The starting design was a 67-residue minibinder with two helices, and it had no confidently predicted position on its target, the bacterial small ribosomal subunit protein bS20. All structures and effects on binding described here came from computational prediction, not from laboratory measurement.

Target sequence: MANHKSAEKRYRQNKLRNARNTHIRSTMRTYVKQVRQAVAAGDKEAAAATMARAVPYIDKAASKGVIHKATASRKISRLTKLVNALD

Starting sequence: MPDLSPMNARELALWDDRVEGDIWAVEERLKANGPDDEEGNAALAILRRQARLILRHLDRVAREAAQ

Co-folded model of the target and the binder:
């Protein structure tokens, strides 16, 4: 019984952590996709606006350990270059 | 392979979105299958090479737009 409860607690904690990480990754992907879609549409104003929302969230995902800090830096650098290249 | 003309920002954005989506899917597969998934590891290596090439093109296009 004690070992069974311990396993149930561990399972529940893992499930909650996985759901949080999945949500953060999904939200981050949505923001990043919005930037790419605005660039693909040629809409520099929308690209800048969506970039302003995406960067803080990518940084948040890195600070929470969902992605590595180097990965976050690469994602931000790529988005910045896409937006700046739009003309 | 498209014409060897340099890709523009819009074309690079579409390519980058596809590559990043594919990387994400392969990374999820590797989490599920473990490090011995040779097919997944090979696919990831190819995709990372493409991502590196996209980055080089983004650097070029960004420099040209800033001038």
């Amino acid at each position: 019984m004690a070992n069974h409860k311990s396993a149930e607690k561990r399972y529940r904690q893992n499930k909650l952590r996985n759901a949080r990480n999945t949500h953060i990754r999904s939200t981050m992907r949505t923001y990043v996709k919005q930037v790419r879609q605005a660039v693909a549409a040629g809409d520099k104003e929308a690209a800048a606006a969506t970039m302003a929302r995406a960067v803080p969230y990518i940084d948040k995902a890195a600070s929470k350990g969902v992605i590595h800090k180097a990965t976050a830096s690469r994602k931000i650098s790529r988005l910045t270059k896409l937006v700046n290249a739009l003309d | 392979m498209p014409d060897l003309s340099p890709m523009n920002a819009r074309e690079l954005a579409l390519w980058d979105d596809r590559v990043e989506g594919d990387i994400w899917a392969v990374e999820e597969r590797l989490k599920a299958n473990g490090p011995d998934d040779e097919e997944g590891n090979a696919a990831l290596a190819i995709l990372r090479r493409q991502a590196r090439l996209i980055l080089r093109h983004l650097d070029r296009v960004a420099r040209e737009a800033a001038q």

Each variant was made from, and compared with, the working design, meaning the best design up to that point. Residues belong to the binder unless assigned to the target.

A9I/D17Y/A65L enlarged an alanine in each helix and replaced an aspartate in helix 1 with an aromatic residue. Without a reliable starting pose, none of the old residues had assignable contacts. The variant scored below the starting design and was dropped. Its added hydrophobic surface produced no dependable binding mode.

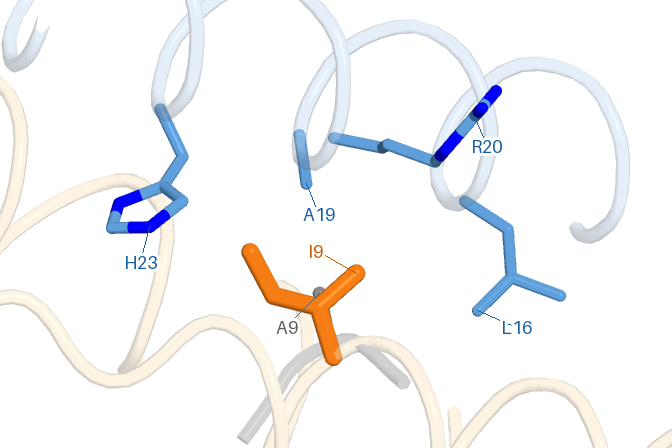
A9I near target L16, A19, R20 and H23, with the old side chain in gray, the new one in orange and target residues in blue. These views use one predicted model apiece and draw its polar contacts as dashes; some don't hold up in repeat predictions, and the text doesn't count them.

D17W/V61K put a tryptophan in helix 1 and a lysine in helix 2, at positions with no known partners. It scored below the starting design, and its placement remained uncertain. Both substitutions made the binder less negative, which may suit a target rich in arginine and lysine poorly.

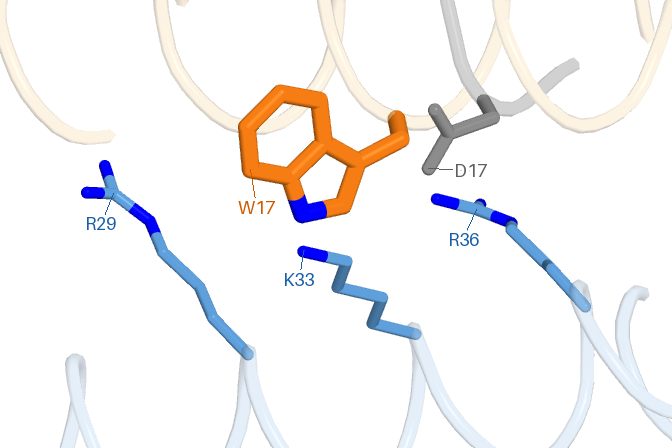
D17W with target R29, K33 and R36.

In I54E/D59Y, helix 2 gained an acid at one position and lost one at another, neither with defined contacts. The pair scored below the starting design, and no trustworthy pose emerged to explain why.

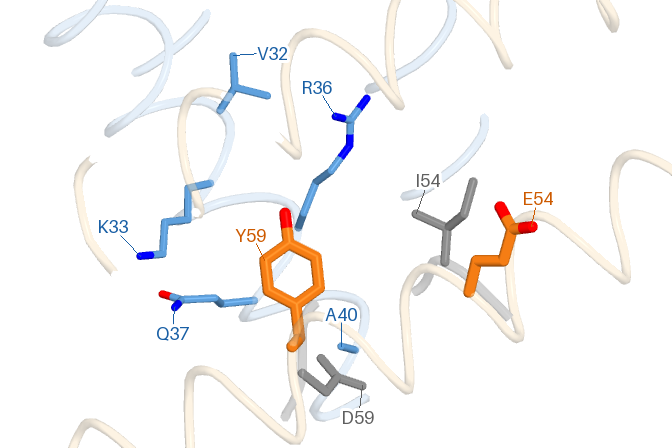
I54E and D59Y with target V32, K33, R36, Q37 and A40.

R10I/L14F/I54L removed a positive charge and reshaped two hydrophobic side chains, all without established partners. This variant scored about level with the starting design and was not carried forward. Its position on the target was also unresolved.

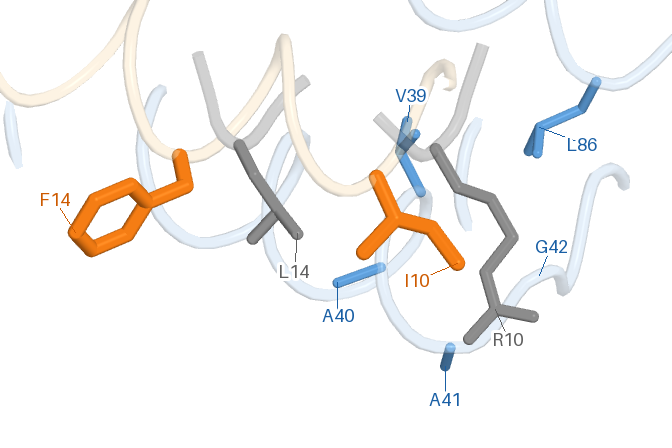
R10I and L14F beside target V39, A40, A41, G42 and L86.

A9G/D16S/A62K shortened two residues in helix 1 and added a lysine to helix 2, at sites whose contacts were unknown. It scored below the starting design and found no settled pose. Glycine and serine tend to weaken helices, which may have contributed.

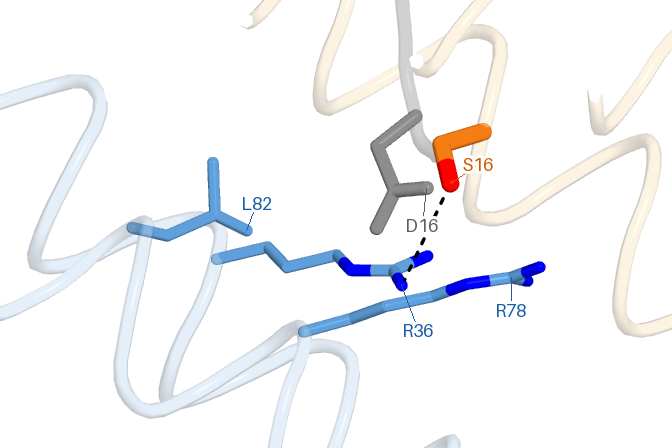
D16S with target R36, R78 and L82.

R10M/D16K neutralized one charge in helix 1 and reversed another, neither of which had an identified partner. The result scored below the starting design, again without a reliable placement. Trading an acid for a lysine could have been unfavorable against so basic a target.

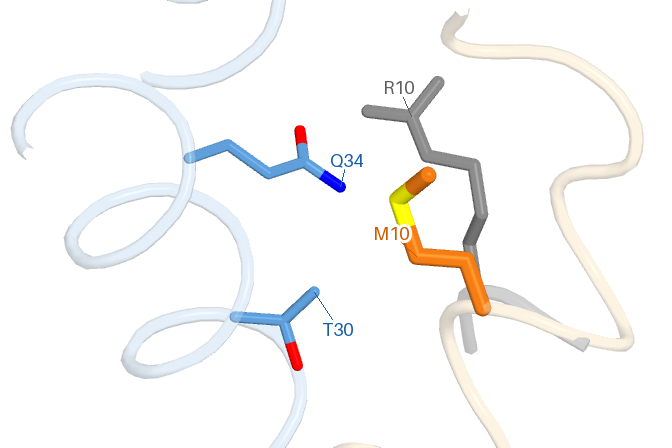
R10M with target T30 and Q34.

L12F/E28R/D59S replaced a leucine and two acids of undetermined contacts. The starting design scored above this variant, which could not be placed with confidence. The shift toward positive charge was a possible cause.

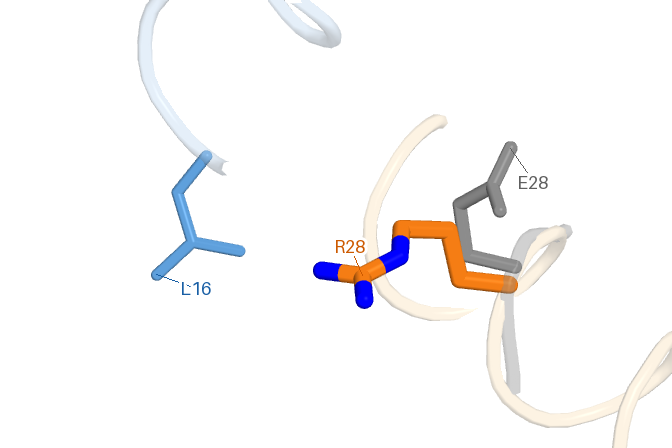
E28R with target L16.

L12F/L58S exchanged two leucines with no assigned contacts, one for an aromatic residue and one for a small polar residue. The combination scored below the starting design. Its pose was too uncertain to support a structural explanation.

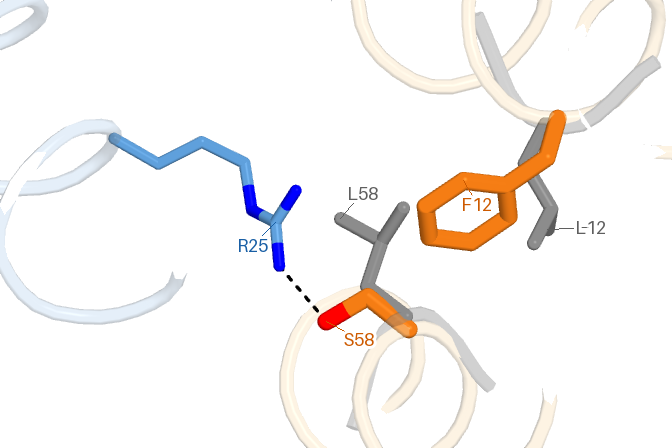
L12F and L58S with target R25.

A9D/E27I/A62I moved an acid toward the start of helix 1 and introduced an isoleucine into each helix, at positions with no known target neighbors. It scored below the starting design and yielded no dependable contacts to interpret.

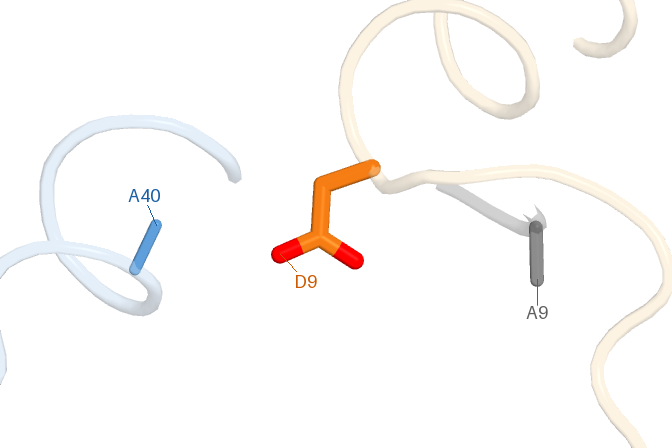
A9D with target A40.

D16Y/E20D/D59E altered three acids whose partners were undefined, making one aromatic, one shorter and one longer. The variant scored below the starting design, which remained the working design. Its binding mode was unresolved, leaving the cause unclear.

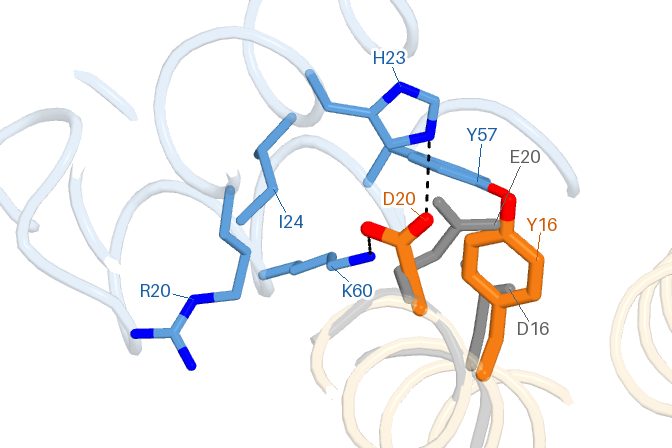
D16Y and E20D with target R20, H23, I24, Y57 and K60.

E28D/K31R made two charge-preserving substitutions late in helix 1, where neither old residue had assignable contacts. This variant scored far above the starting design and became the working design. The binder now adopted a confident pose, in which D28 formed a salt bridge with target R29. R31 rested against target R25, although this brought its positive charge close to both target R25 and R29. The shorter acid may have presented its carboxylate more suitably, but the two substitutions were not separated, and these local contacts only partly explained so large a predicted gain.

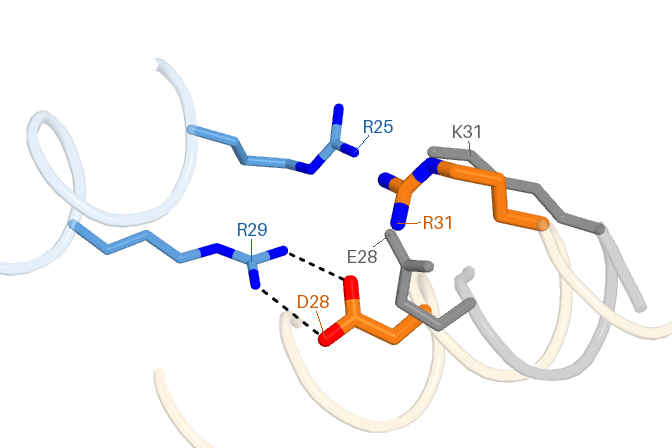
E28D and K31R with target R25 and R29.

A13Y/I54Y introduced a tyrosine into each helix. A13 had been nestled against target V39 and A40, whereas I54 only grazed target R78. The variant scored far below the working design and lost its defined pose. A likely reason was that the close approach at position 13 left too little room for an aromatic ring, although Y54 may also have interfered.

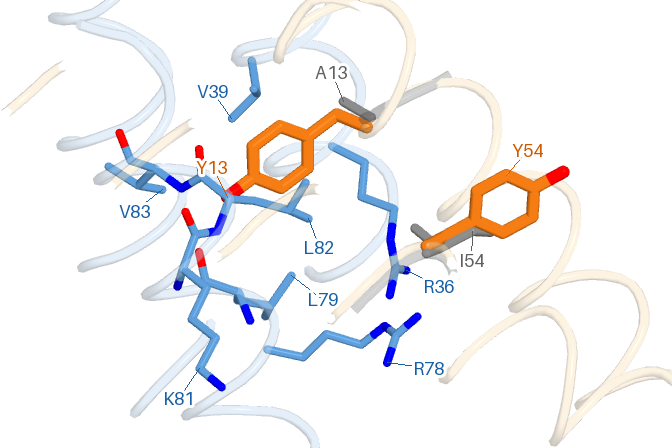
A13Y and I54Y among target R36, V39, R78, K81 and L82.

R10F/D17Q/A51D changed three interface residues. R10 had donated hydrogen bonds to the backbone of target A40 and A41 and lain against target A40 and G42. D17 had formed a salt bridge with target K33 and contacted target R36, while the backbone of A51 hydrogen-bonded to target R78. The combination scored far below the working design and could no longer be placed reliably. Phenylalanine cannot reproduce the hydrogen bonds that arginine offers to the end of a target helix, so loss of that anchor was a plausible contributor, though not an isolated one.

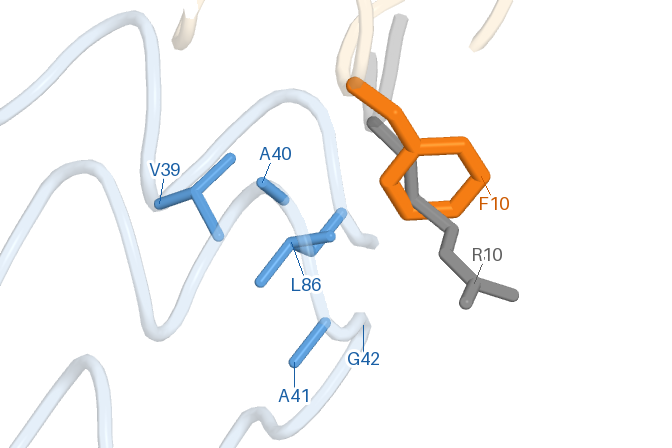
R10F with target V39, A40, A41, G42 and L86.

L14V/A51Y shortened a leucine that leaned on target A40 and enlarged the alanine whose backbone bonded to target R78. It scored above the working design and replaced it. V14 retained only a glancing contact with target A40. Y51 kept the backbone hydrogen bond, lay against target R78 and added a hydrogen bond to target R36. These new contacts might have helped, but their effect could not be distinguished from that of the smaller residue at position 14.

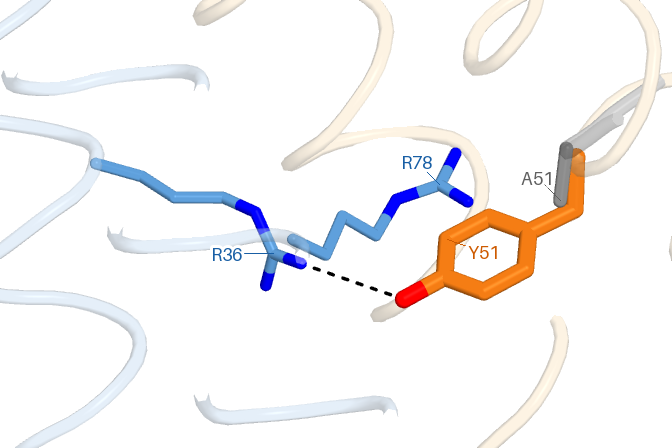
A51Y with target R36 and R78.

R31E/Y51A/L58I reversed the charge near target R25 and R29, removed the tyrosine that engaged target R36 and R78, and changed the branching of a leucine that touched target L82. The variant scored above the working design and was carried forward in its place. E31 only brushed target R25, and A51 preserved the backbone hydrogen bond to target R78. I58 reached target R78 and K81 as well as L82. Elsewhere, A13 gained contact with target L82, D16 with target R78, and A62 with target K81. Relief of charge repulsion and closer seating of the helices were both reasonable explanations. The tyrosine's contacts were evidently dispensable in this combination.

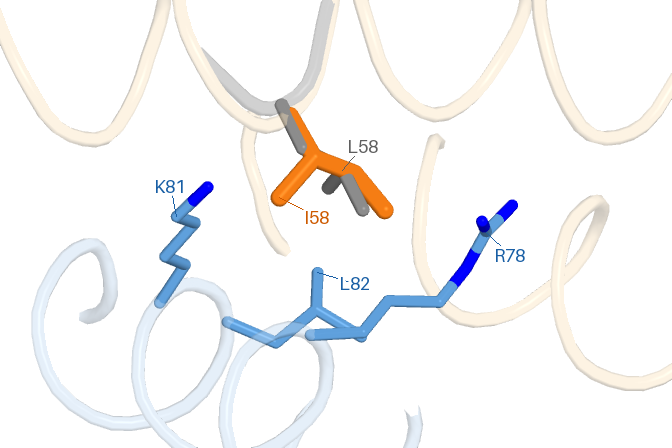
L58I with target R78, K81 and L82.

W24D/L53D/L55D replaced three hydrophobic residues with aspartate. W24 had covered target R29, V32 and K33, L55 had rested on target R78, and L53 had no persistent target contact. The variant scored about the same as the working design and was not retained. D24 formed a salt bridge with target R29, and D55 formed bridges with target R74 and R78. Further bridges linked D17 to target R36 and E20 to target R74 and R78. However, D16 lost its bridge to target R36 and its packing against target R78, and A13 lost contact with target L82. The added charge pairing appeared to compensate for lost packing without improving on it.

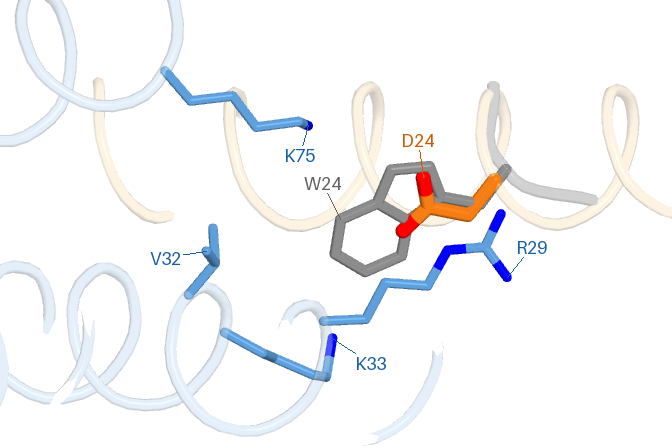
W24D with target R29, V32, K33 and K75.

A13I/E20D enlarged the alanine that sat against target V39, A40 and L82, and shortened the glutamate that bridged target R36 and K75. The pair scored far below the working design. I13 kept the alanine's neighbors and also touched target R36, while D20 paired with target K75 and R78. Contacts shifted along helix 1: A9 left target A85, D16 no longer lay against target R36, D17 gained a bridge to that arginine, and W24 moved from target V32 toward target R25 and M28. This suggested that extra bulk at position 13, shorter reach at position 20, or both had displaced the helix. Either reading agreed with the earlier variants containing A13Y or E20D.

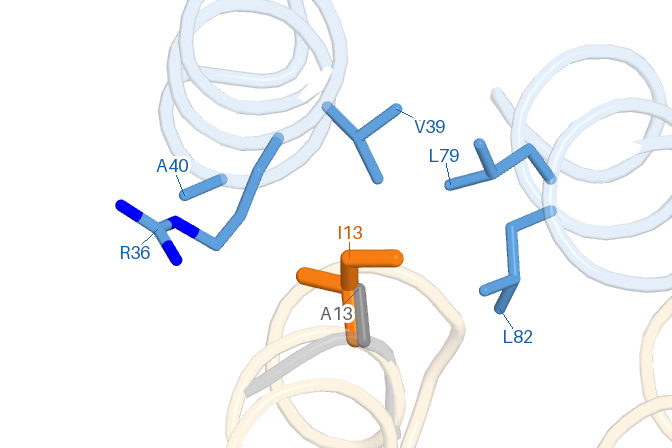
A13I with target R36, V39, A40, L79 and L82.

D17N/D59N converted two acids to amides of similar size. D17 had formed a salt bridge with target K33 and touched target R36, and D59 had paired with target K81. The variant scored roughly level with the working design, which was kept. N17 still lay against target R36, and N59 hydrogen-bonded to target K81. The two salt bridges therefore seemed to add little predicted affinity beyond what neutral polar residues supplied, as is common for charge pairs exposed to water.

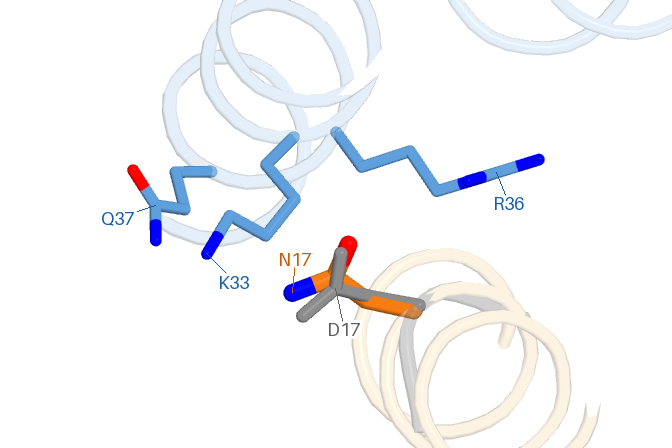
D17N with target K33, R36 and Q37.

A9S/E27L added a hydroxyl to the alanine touching target A85 and put a leucine in place of the glutamate paired with target R29. It scored far below the working design, and the prediction no longer settled on a pose. The substitutions may have loosened opposite ends of helix 1, one by making a nonpolar contact more polar and the other by removing a salt bridge. Their separate costs were unknown.

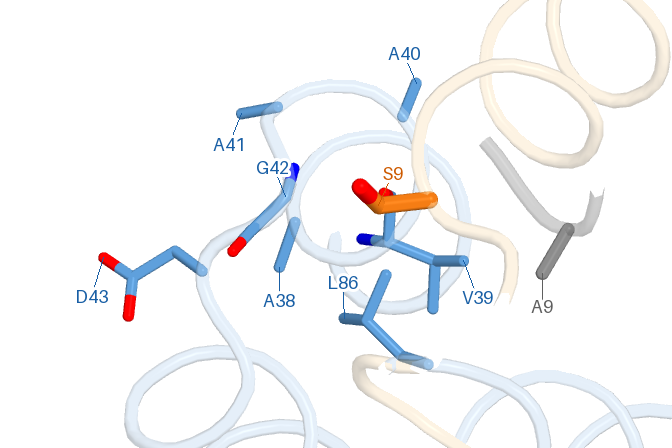
A9S near target V39, A40, A41, G42 and L86.

The best design overall was the one produced by R31E/Y51A/L58I. It differed from the starting design by L14V/E28D/K31E/L58I, scored far above it and had a confidently predicted interface.

Final sequence: MPDLSPMNARELAVWDDRVEGDIWAVEDRLEANGPDDEEGNAALAILRRQARLILRHIDRVAREAAQ

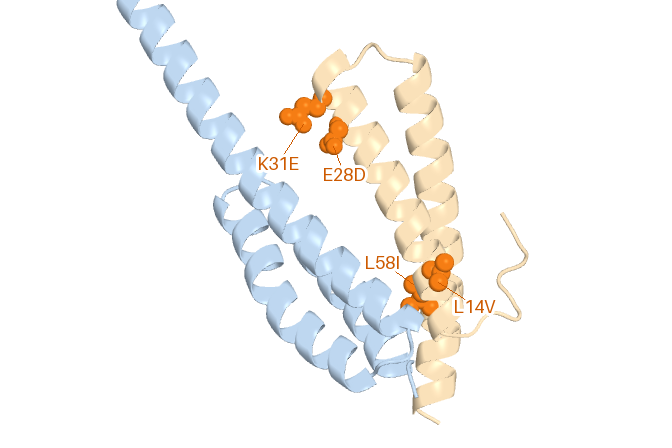
The final complex, with the target in pale blue, the binder in pale orange and the side chains that differ from the start as orange spheres.

Taken together, the predictions favored a binder that met the target's basic helices with acids and its nonpolar patches with closely fitting side chains. On helix 1, D16 paired with target R36 and R78, E20 with target R36 and K75, and both E27 and D28 with target R29. Small alanines at positions 9 and 13 fitted against the patch formed by target V39, A40, L82 and A85. R10 was the exception to the acidic pattern, supplying hydrogen bonds to the backbone of target A40 and A41. On helix 2, the branched hydrophobic I58 lay across target R78, K81 and L82, supported by A62 on target K81 and by V61 and A65 on target A85. Position 51 bonded to target R78 through its backbone and needed no large side chain.

Other positions were more permissive. Amides served about as well as acids at 17 and 59, and the hydrophobic contacts of W24 and L55 could be exchanged together for salt bridges with little net change. Because substitutions always came in groups, preferences at single positions remained inferences. With that limit, the predictions disfavored bulk at position 13, a shorter acid at 20, replacement of A9, removal of the acids at 16 and 27, loss of the hydrogen bonds made by R10, and positive charge facing target R25 and R29.